# Nanobody mutations against an Anaerolineae ABM domain-containing protein

Target, an ABM domain-containing protein from Anaerolineae: MIVGTMDPRNATTREDRLMIVVQGDFTIKPGKRDEAIAAMTKVAKATQQEAGCIRYNFYADLEDPNRFIVYEEWESQAHLDAHLASDNPPPHMVEFRKANENIRESADVHFMTAERIQR

Starting nanobody (VHH): QVQLQESGGGLVQAGGSLRLSCATSTHILGLATMAWFRQAPGKEREFVAVLEWYFGNTDYANSVKNRFTISRDNAKNTVYLQMNSLKPEDTAVYYCAASNKYLLGYKEEDYDNWGQGTQVTVSS

Modelled complex:
């Protein structure tokens, strides 16, 4: 295997080149599924327009109708940081967080770095 | 093991303001929930404020609501507690704490990692 030339951005670490992957697993309060899907659809559409968003969507569990995952890919840590900012959040994130307070029962969120394998 | 280090404490007159900082040893996105607790002399450590950052949920003890604000700066790996309209009863050692659970935690046992504390003294 041949290691490529140094990134011309100088002193860039491997971590700076990796995309960020987020996988959230969460459950919805009984009776809130339709409301949850509406909120998830709206926030996903808006988030997909954010700078550095490669992928962002929600997917339903096949067996438990109240379980969903969110799967996200971001170009960099800085892009994810802006998406999740507390001091100047994107408006769609403010709206989603408020809706989520009354909908979500539990959550478990994982953050990973990844490189795509070239094909 | 995450390391937490509080700073920004000190002596302030009643009605004044302070901002506490909690620096983390790892990227703050690896910390799901961050909280501030405080312990006054002779009392048990009590909840002050909490921020669950992924969903953006916050909550505050009734005694500090509308006076204190918890926030974070992801780029600086730091959580803040802005304390306004300080009262003598706010005098305490303030601790930051962190958990890897994405739920608001109000009790000490909800948190796995703790800082060493910073003294805040509010003179009357």
């Amino acid at each position: 295997m041949i290691v490529g030339t140094m990134d011309p951005r100088n002193a860039t670490t491997r971590e700076d080149r990796l995309m960020i992957v987020v996988q959230g697993d969460f459950t919805i309060k009984p009776g809130k599924r339709d409301e949850a899907i509406a909120a998830m659809t709206k926030v996903a559409k808006a988030t997909q327009q954010e700078a550095g968003c490669i992928r962002y969507n929600f997917y339903a569990d096949l067996e438990d109708p109240n379980r969903f995952i969110v799967y996200e890919e971001w170009e960099s840590q800085a892009h994810l940081d802006a998406h999740l900012a507390s001091d100047n959040p994107p408006p769609h994130m403010v709206e989603f967080r408020k809706a989520n307070e009354n909908i979500r029962e539990s959550a478990d969120v994982h953050f990973m770095t990844a490189e795509r394998i070239q094909r | 093991q995450v390391q937490l280090q509080e700073s920004g404490g000190g002596l302030v007159q009643a009605g004044g303001s302070l901002r506490l900082s909690c620096a983390t040893s790892t990227h703050i996105l690896g910390l799901a929930t961050m909280a501030w607790f405080r312990q006054a002399p002779g009392k048990e450590r009590e909840f002050v404020a909490v921020l669950e950052w992924y969903f953006g949920n916050t909550d505050y003890a009734n005694s500090v609501k509308n006076r204190f604000t918890i926030s974070r700066d992801n780029a600086k790996n730091t959580v803040y507690l802005q304390m306004n309209s300080l009262k003598p009863e706010d005098t305490a050692v303030y601790y930051c704490a962190a958990s890897n659970k994405y739920l608001l935690g109000y009790k000490e046992e909800d948190y796995d990692n703790w800082g060493q504390g910073t003294q805040v003294t509010v003179s009357s």

The site combined target helices bearing L80, L84 and F96 with strands bearing F26, V109 and F111. Charged target residues, including E72, D81 and R104, accompanied this hydrophobic surface. Numbering is sequential along each chain, not an antibody scheme.

All structures and outcomes here were computed, and none was measured. Each mutant was made from, and compared with, the best design so far, called the template.

## 1. G30R

G30R was predicted to be tolerated, with no advantage, and the template stayed. Neither glycine nor arginine at this CDR1 position made a lasting contact, so the added charge apparently found no partner.

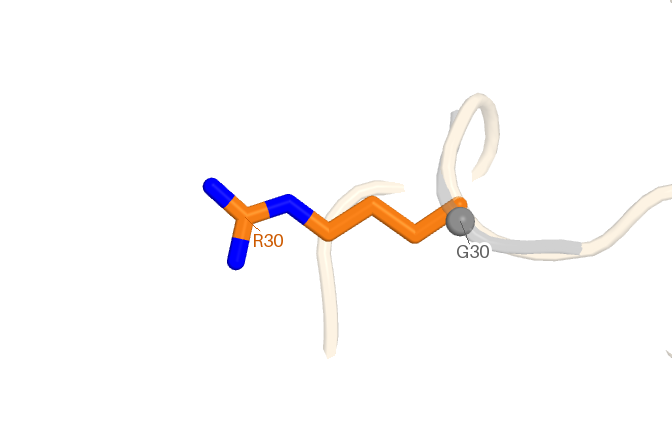
G30R, with the old side chain gray and the new one orange; target residues, otherwise blue, are too distant to appear. Here and below, any dashes link polar atoms that lie close in one sampled model; the text counts only contacts that most of the models share.

## 2. Y54K and F55M

Y54K with F55M was predicted to weaken binding. In CDR2, Y54 had hydrogen-bonded to target E72 and rested against L84 and V109, while binder F55 lay against target N100, R104 and A107. The mutant could not be placed reliably. Losing both rings may have cost packing, though their effects were not separated.

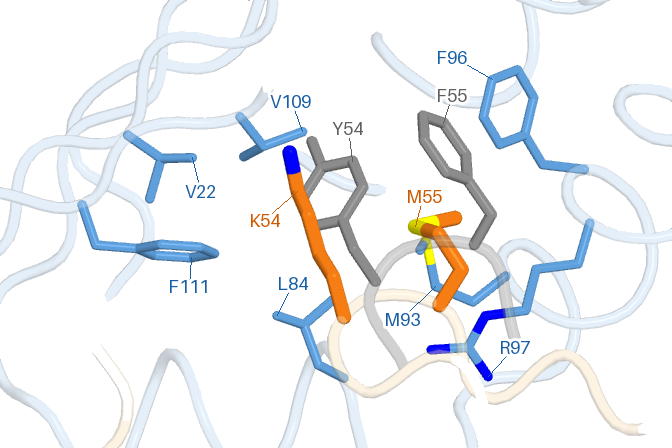
Y54K and F55M overlaid on the template's pose, near target L84, F96, V109 and F111.

## 3. F55Y

F55Y was predicted to be damaging. It added only a hydroxyl to the ring beside target N100, R104 and A107, yet the binding geometry became uncertain. One possible reason is the cost of burying a polar group without a partner.

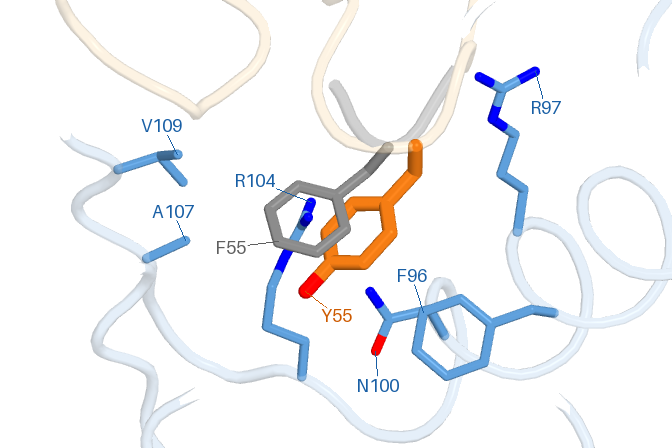
F55Y overlaid on the template's pose, near target N100, R104 and A107.

## 4. Y54N

The Y54N mutant was expected to be a weaker binder, and no dependable pose emerged. Asparagine can form hydrogen bonds, but was probably too short to reach target E72 and cover L84 and V109 as tyrosine had.

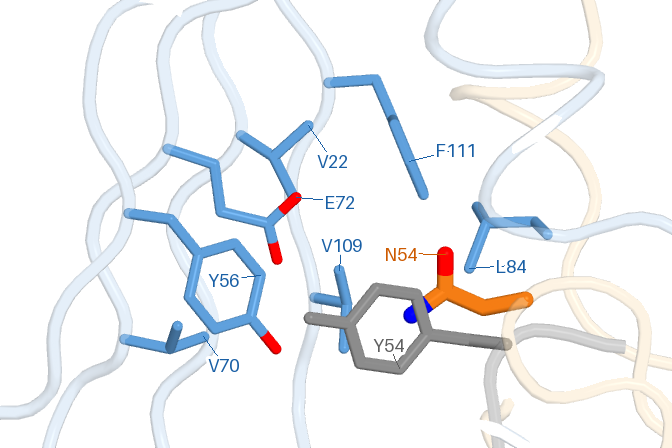
Y54N overlaid on the template's pose, near target E72, L84 and V109.

## 5. H27Y and L103W

Together, H27Y and L103W were predicted to weaken binding. H27 in CDR1 had leaned on target Q77, and L103 in CDR3 had only grazed target E105. The larger rings may have been hard to accommodate, but the modelled complex was too uncertain to tell.

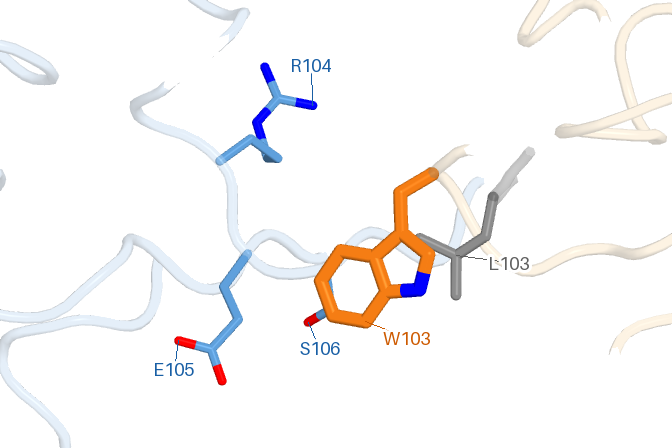
L103W beside target R104, E105 and S106.

## 6. F55T

F55T was predicted to be damaging, and left the nanobody's placement unclear. Small, polar threonine probably could not replace the ring's packing against target N100, R104 and A107.

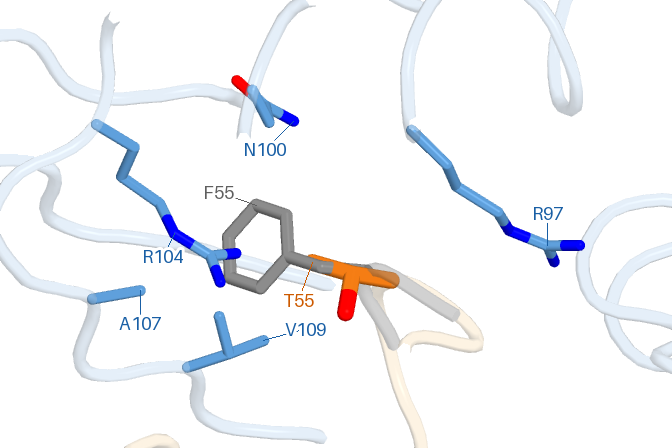
F55T beside target N100, R104 and A107.

## 7. W53G and L103D

W53G with L103D was predicted to strengthen binding greatly, and this mutant became the template. Binder W53 had rested on target L84 and F111, whereas neither new residue held a steady contact. Elsewhere, binder H27 gained a hydrogen bond to target D81, and binder Y54 and F55 both reached target F26. Removing the bulky tryptophan may have let CDR2 settle deeper, but neither mutation was tested alone.

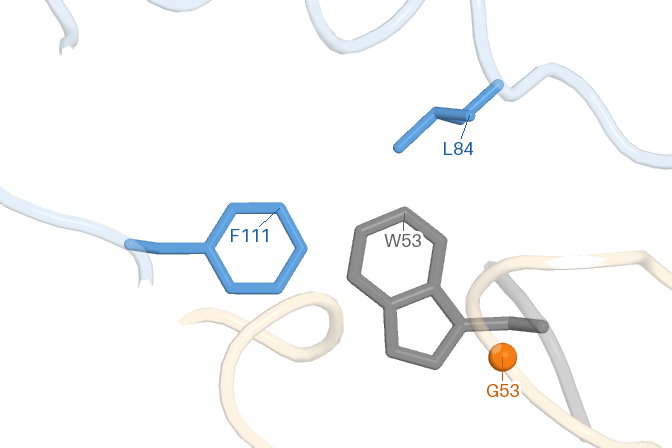
W53G beside target L84 and F111.

## 8. L29S and Y54G

The mutant carrying L29S and Y54G was expected to be a much weaker binder. Binder L29 had covered target L80, L84 and F111, while binder Y54 met target F26, L84, V109 and E72. No reliable pose remained, plausibly because two hydrophobic anchors and a hydrogen bond were removed at once.

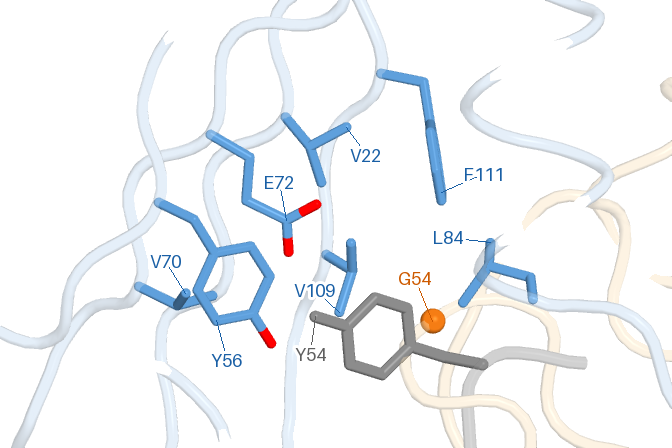
Y54G beside target E72, L84, V109 and F111.

## 9. A32G and D110E

A32G with D110E was predicted to be highly advantageous, and both were carried forward. Neither position, in CDR1 and CDR3 respectively, engaged the target before or after. Binder E52 gained packing on target R104 as binder F55 lost it, and binder Y54 traded target F26 for V22 and F111. The loops may have shifted, but the contacts do not explain so large a gain.

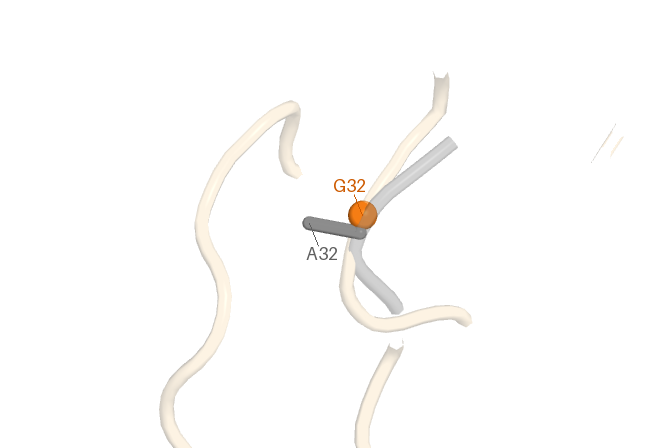
A32G, with no target residue near enough to show.

## 10. L29A and Y102W

L29A with Y102W was predicted to weaken binding sharply. Alanine only brushed the target patch that leucine had covered. In CDR3, tryptophan kept tyrosine's packing on target A107, D108, V109 and F111, but a hydrogen bond to target R104 gave way to one with the V109 backbone. Binder E52 also lost its salt bridge to target R104. Either mutation could have been responsible.

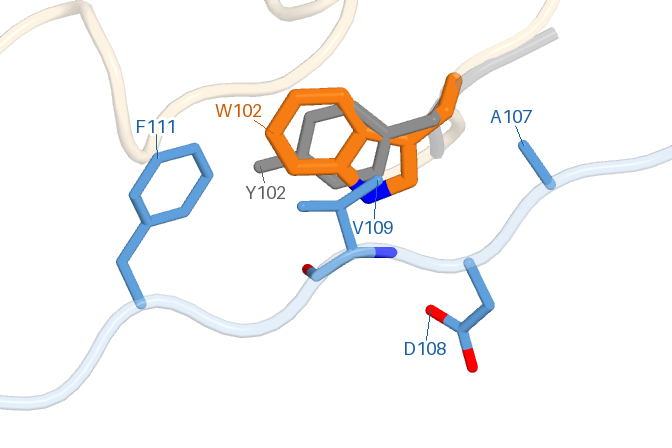
Y102W beside target A107, D108, V109 and F111.

## 11. E108P

E108P was predicted to leave binding about unchanged and was not kept. This CDR3 position had no stable target contact with either residue, which may explain why it accepted even a rigid proline.

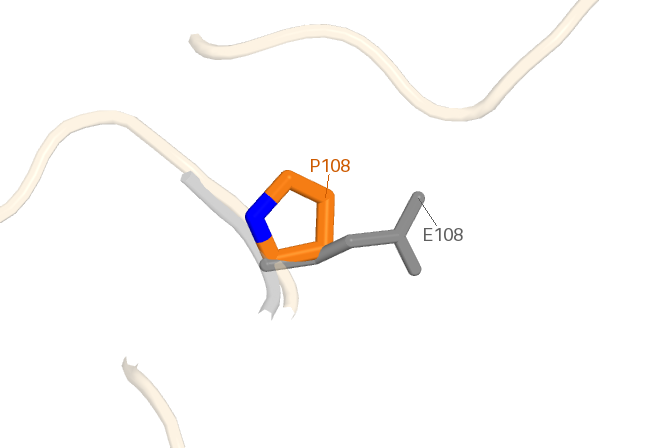
E108P, with no target residue close enough to draw.

## 12. Y54I and F55G

Combining Y54I and F55G was predicted to be severely damaging. Isoleucine still touched target L84, V109 and F111, but had no hydroxyl to offer E72. Glycine made a backbone hydrogen bond to target R97 while giving up phenylalanine's packing, by then on F26, M93 and F96. Both losses probably mattered.

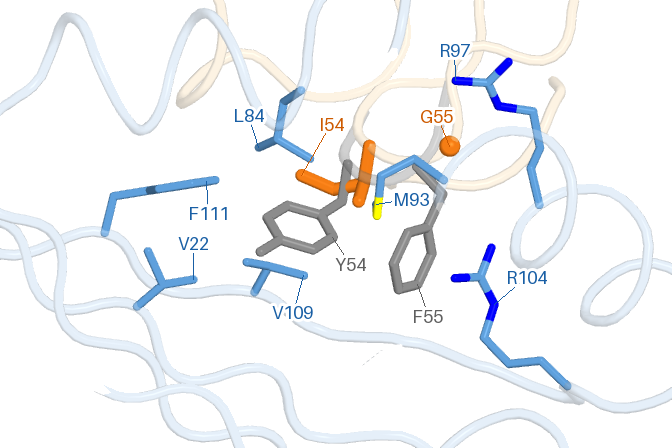
Y54I and F55G beside target L84, M93, R97, V109 and F111.

## 13. H27T and F55Q

H27T with F55Q was expected to give a weaker binder. Threonine lost histidine's hydrogen bonds to target Q77 and D81. Glutamine retained target F96 and made a backbone hydrogen bond to R97, but no longer met F26 or M93. An amide may suit that nonpolar patch poorly, although the CDR1 losses could also account for the result.

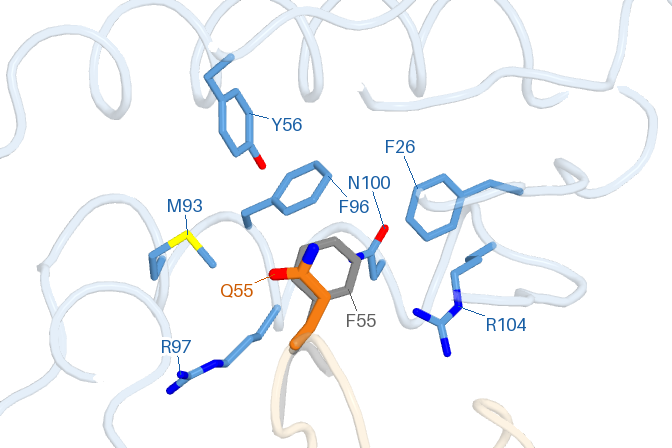
F55Q beside target F26, M93, F96 and R97.

## 14. G30S and L104R

G30S and L104R were predicted to be tolerated together, and the template was unchanged. Serine, like glycine, only skimmed target F111. The binder's new arginine formed a salt bridge with target E101, where leucine had made no steady contact. Repulsion may have offset this, as binder E52 approached target E101 and binder R72 approached target R97.

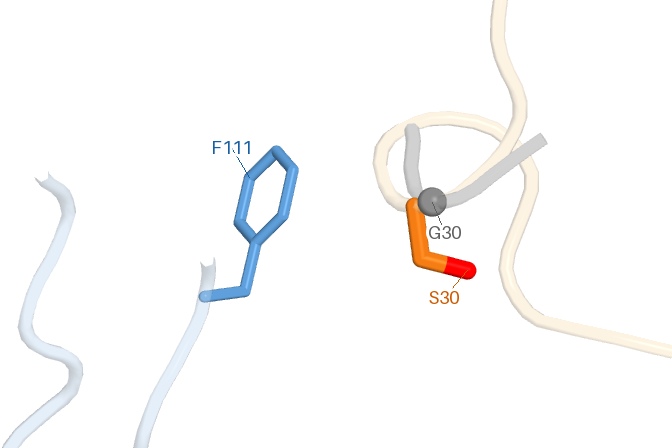
G30S beside target F111.

## 15. F55L

F55L was predicted to strengthen binding and joined the template. Phenylalanine had contacted target F26, M93 and F96; leucine lay against F96 and N100 and made a backbone hydrogen bond to R97. Binder Y54 regained target F26 while losing V22. Glycine and glutamine had made the same backbone bond in unfavorable double mutants, so leucine's merit may have been to allow it while still supplying hydrophobic bulk.

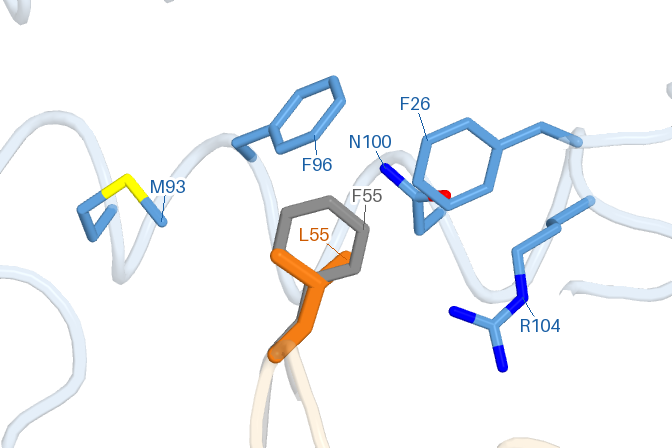
F55L beside target F26, M93, F96 and N100.

## 16. L29V and G56P

L29V with G56P was predicted to be very damaging. The shorter valine kept target F111 but lost L80 and L84. Proline pressed against target S86, whereas glycine had lightly touched R97. Reduced CDR1 packing, a constrained CDR2 backbone, or both may have been the cause.

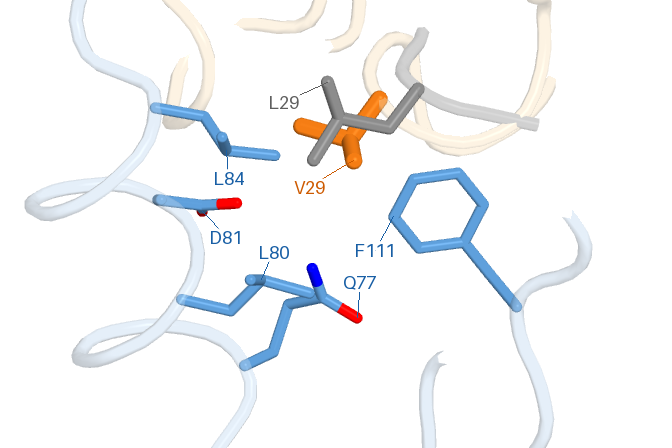
L29V beside target L80, L84 and F111.

## The final design and what the target wants

The best design carried A32G, W53G, F55L, L103D and D110E. It had a confidently modelled interface and was expected to be a much stronger binder than the start.

Final sequence: QVQLQESGGGLVQAGGSLRLSCATSTHILGLGTMAWFRQAPGKEREFVAVLEGYLGNTDYANSVKNRFTISRDNAKNTVYLQMNSLKPEDTAVYYCAASNKYDLGYKEEEYDNWGQGTQVTVSS

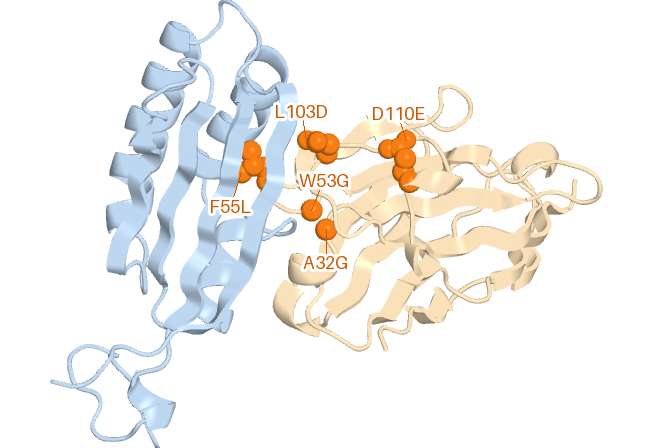
The final complex, with the target pale blue, the binder pale orange and the mutated side chains as orange spheres.

The predictions favored a hydrophobic core built on three binder positions. Tyrosine at 54 supplied both a ring for target F26, L84, V109 and F111 and a hydrogen bond to E72. Leucine at 55 suited target F96 and N100. Leucine at 29 spanned target L80, L84 and F111, although it was replaced only in double mutants.

Around that core, the favored design paired binder H27 with target Q77 and D81, and binder N57 with target R97 and E101. Binder Y102 lay along the target's A107–F111 strand, and framework R72 and N74 added hydrogen bonds. Acidic binder residues E52 and D103 both formed salt bridges with target R104, though D103 had lacked steady contacts when introduced.

The predictions also favored glycines at binder positions 53 and 32, each tested only alongside another mutation. They argued against replacing Y54, shortening L29 or placing a polar side chain at 55, and gave no reason to add arginine at binder positions 30 or 104.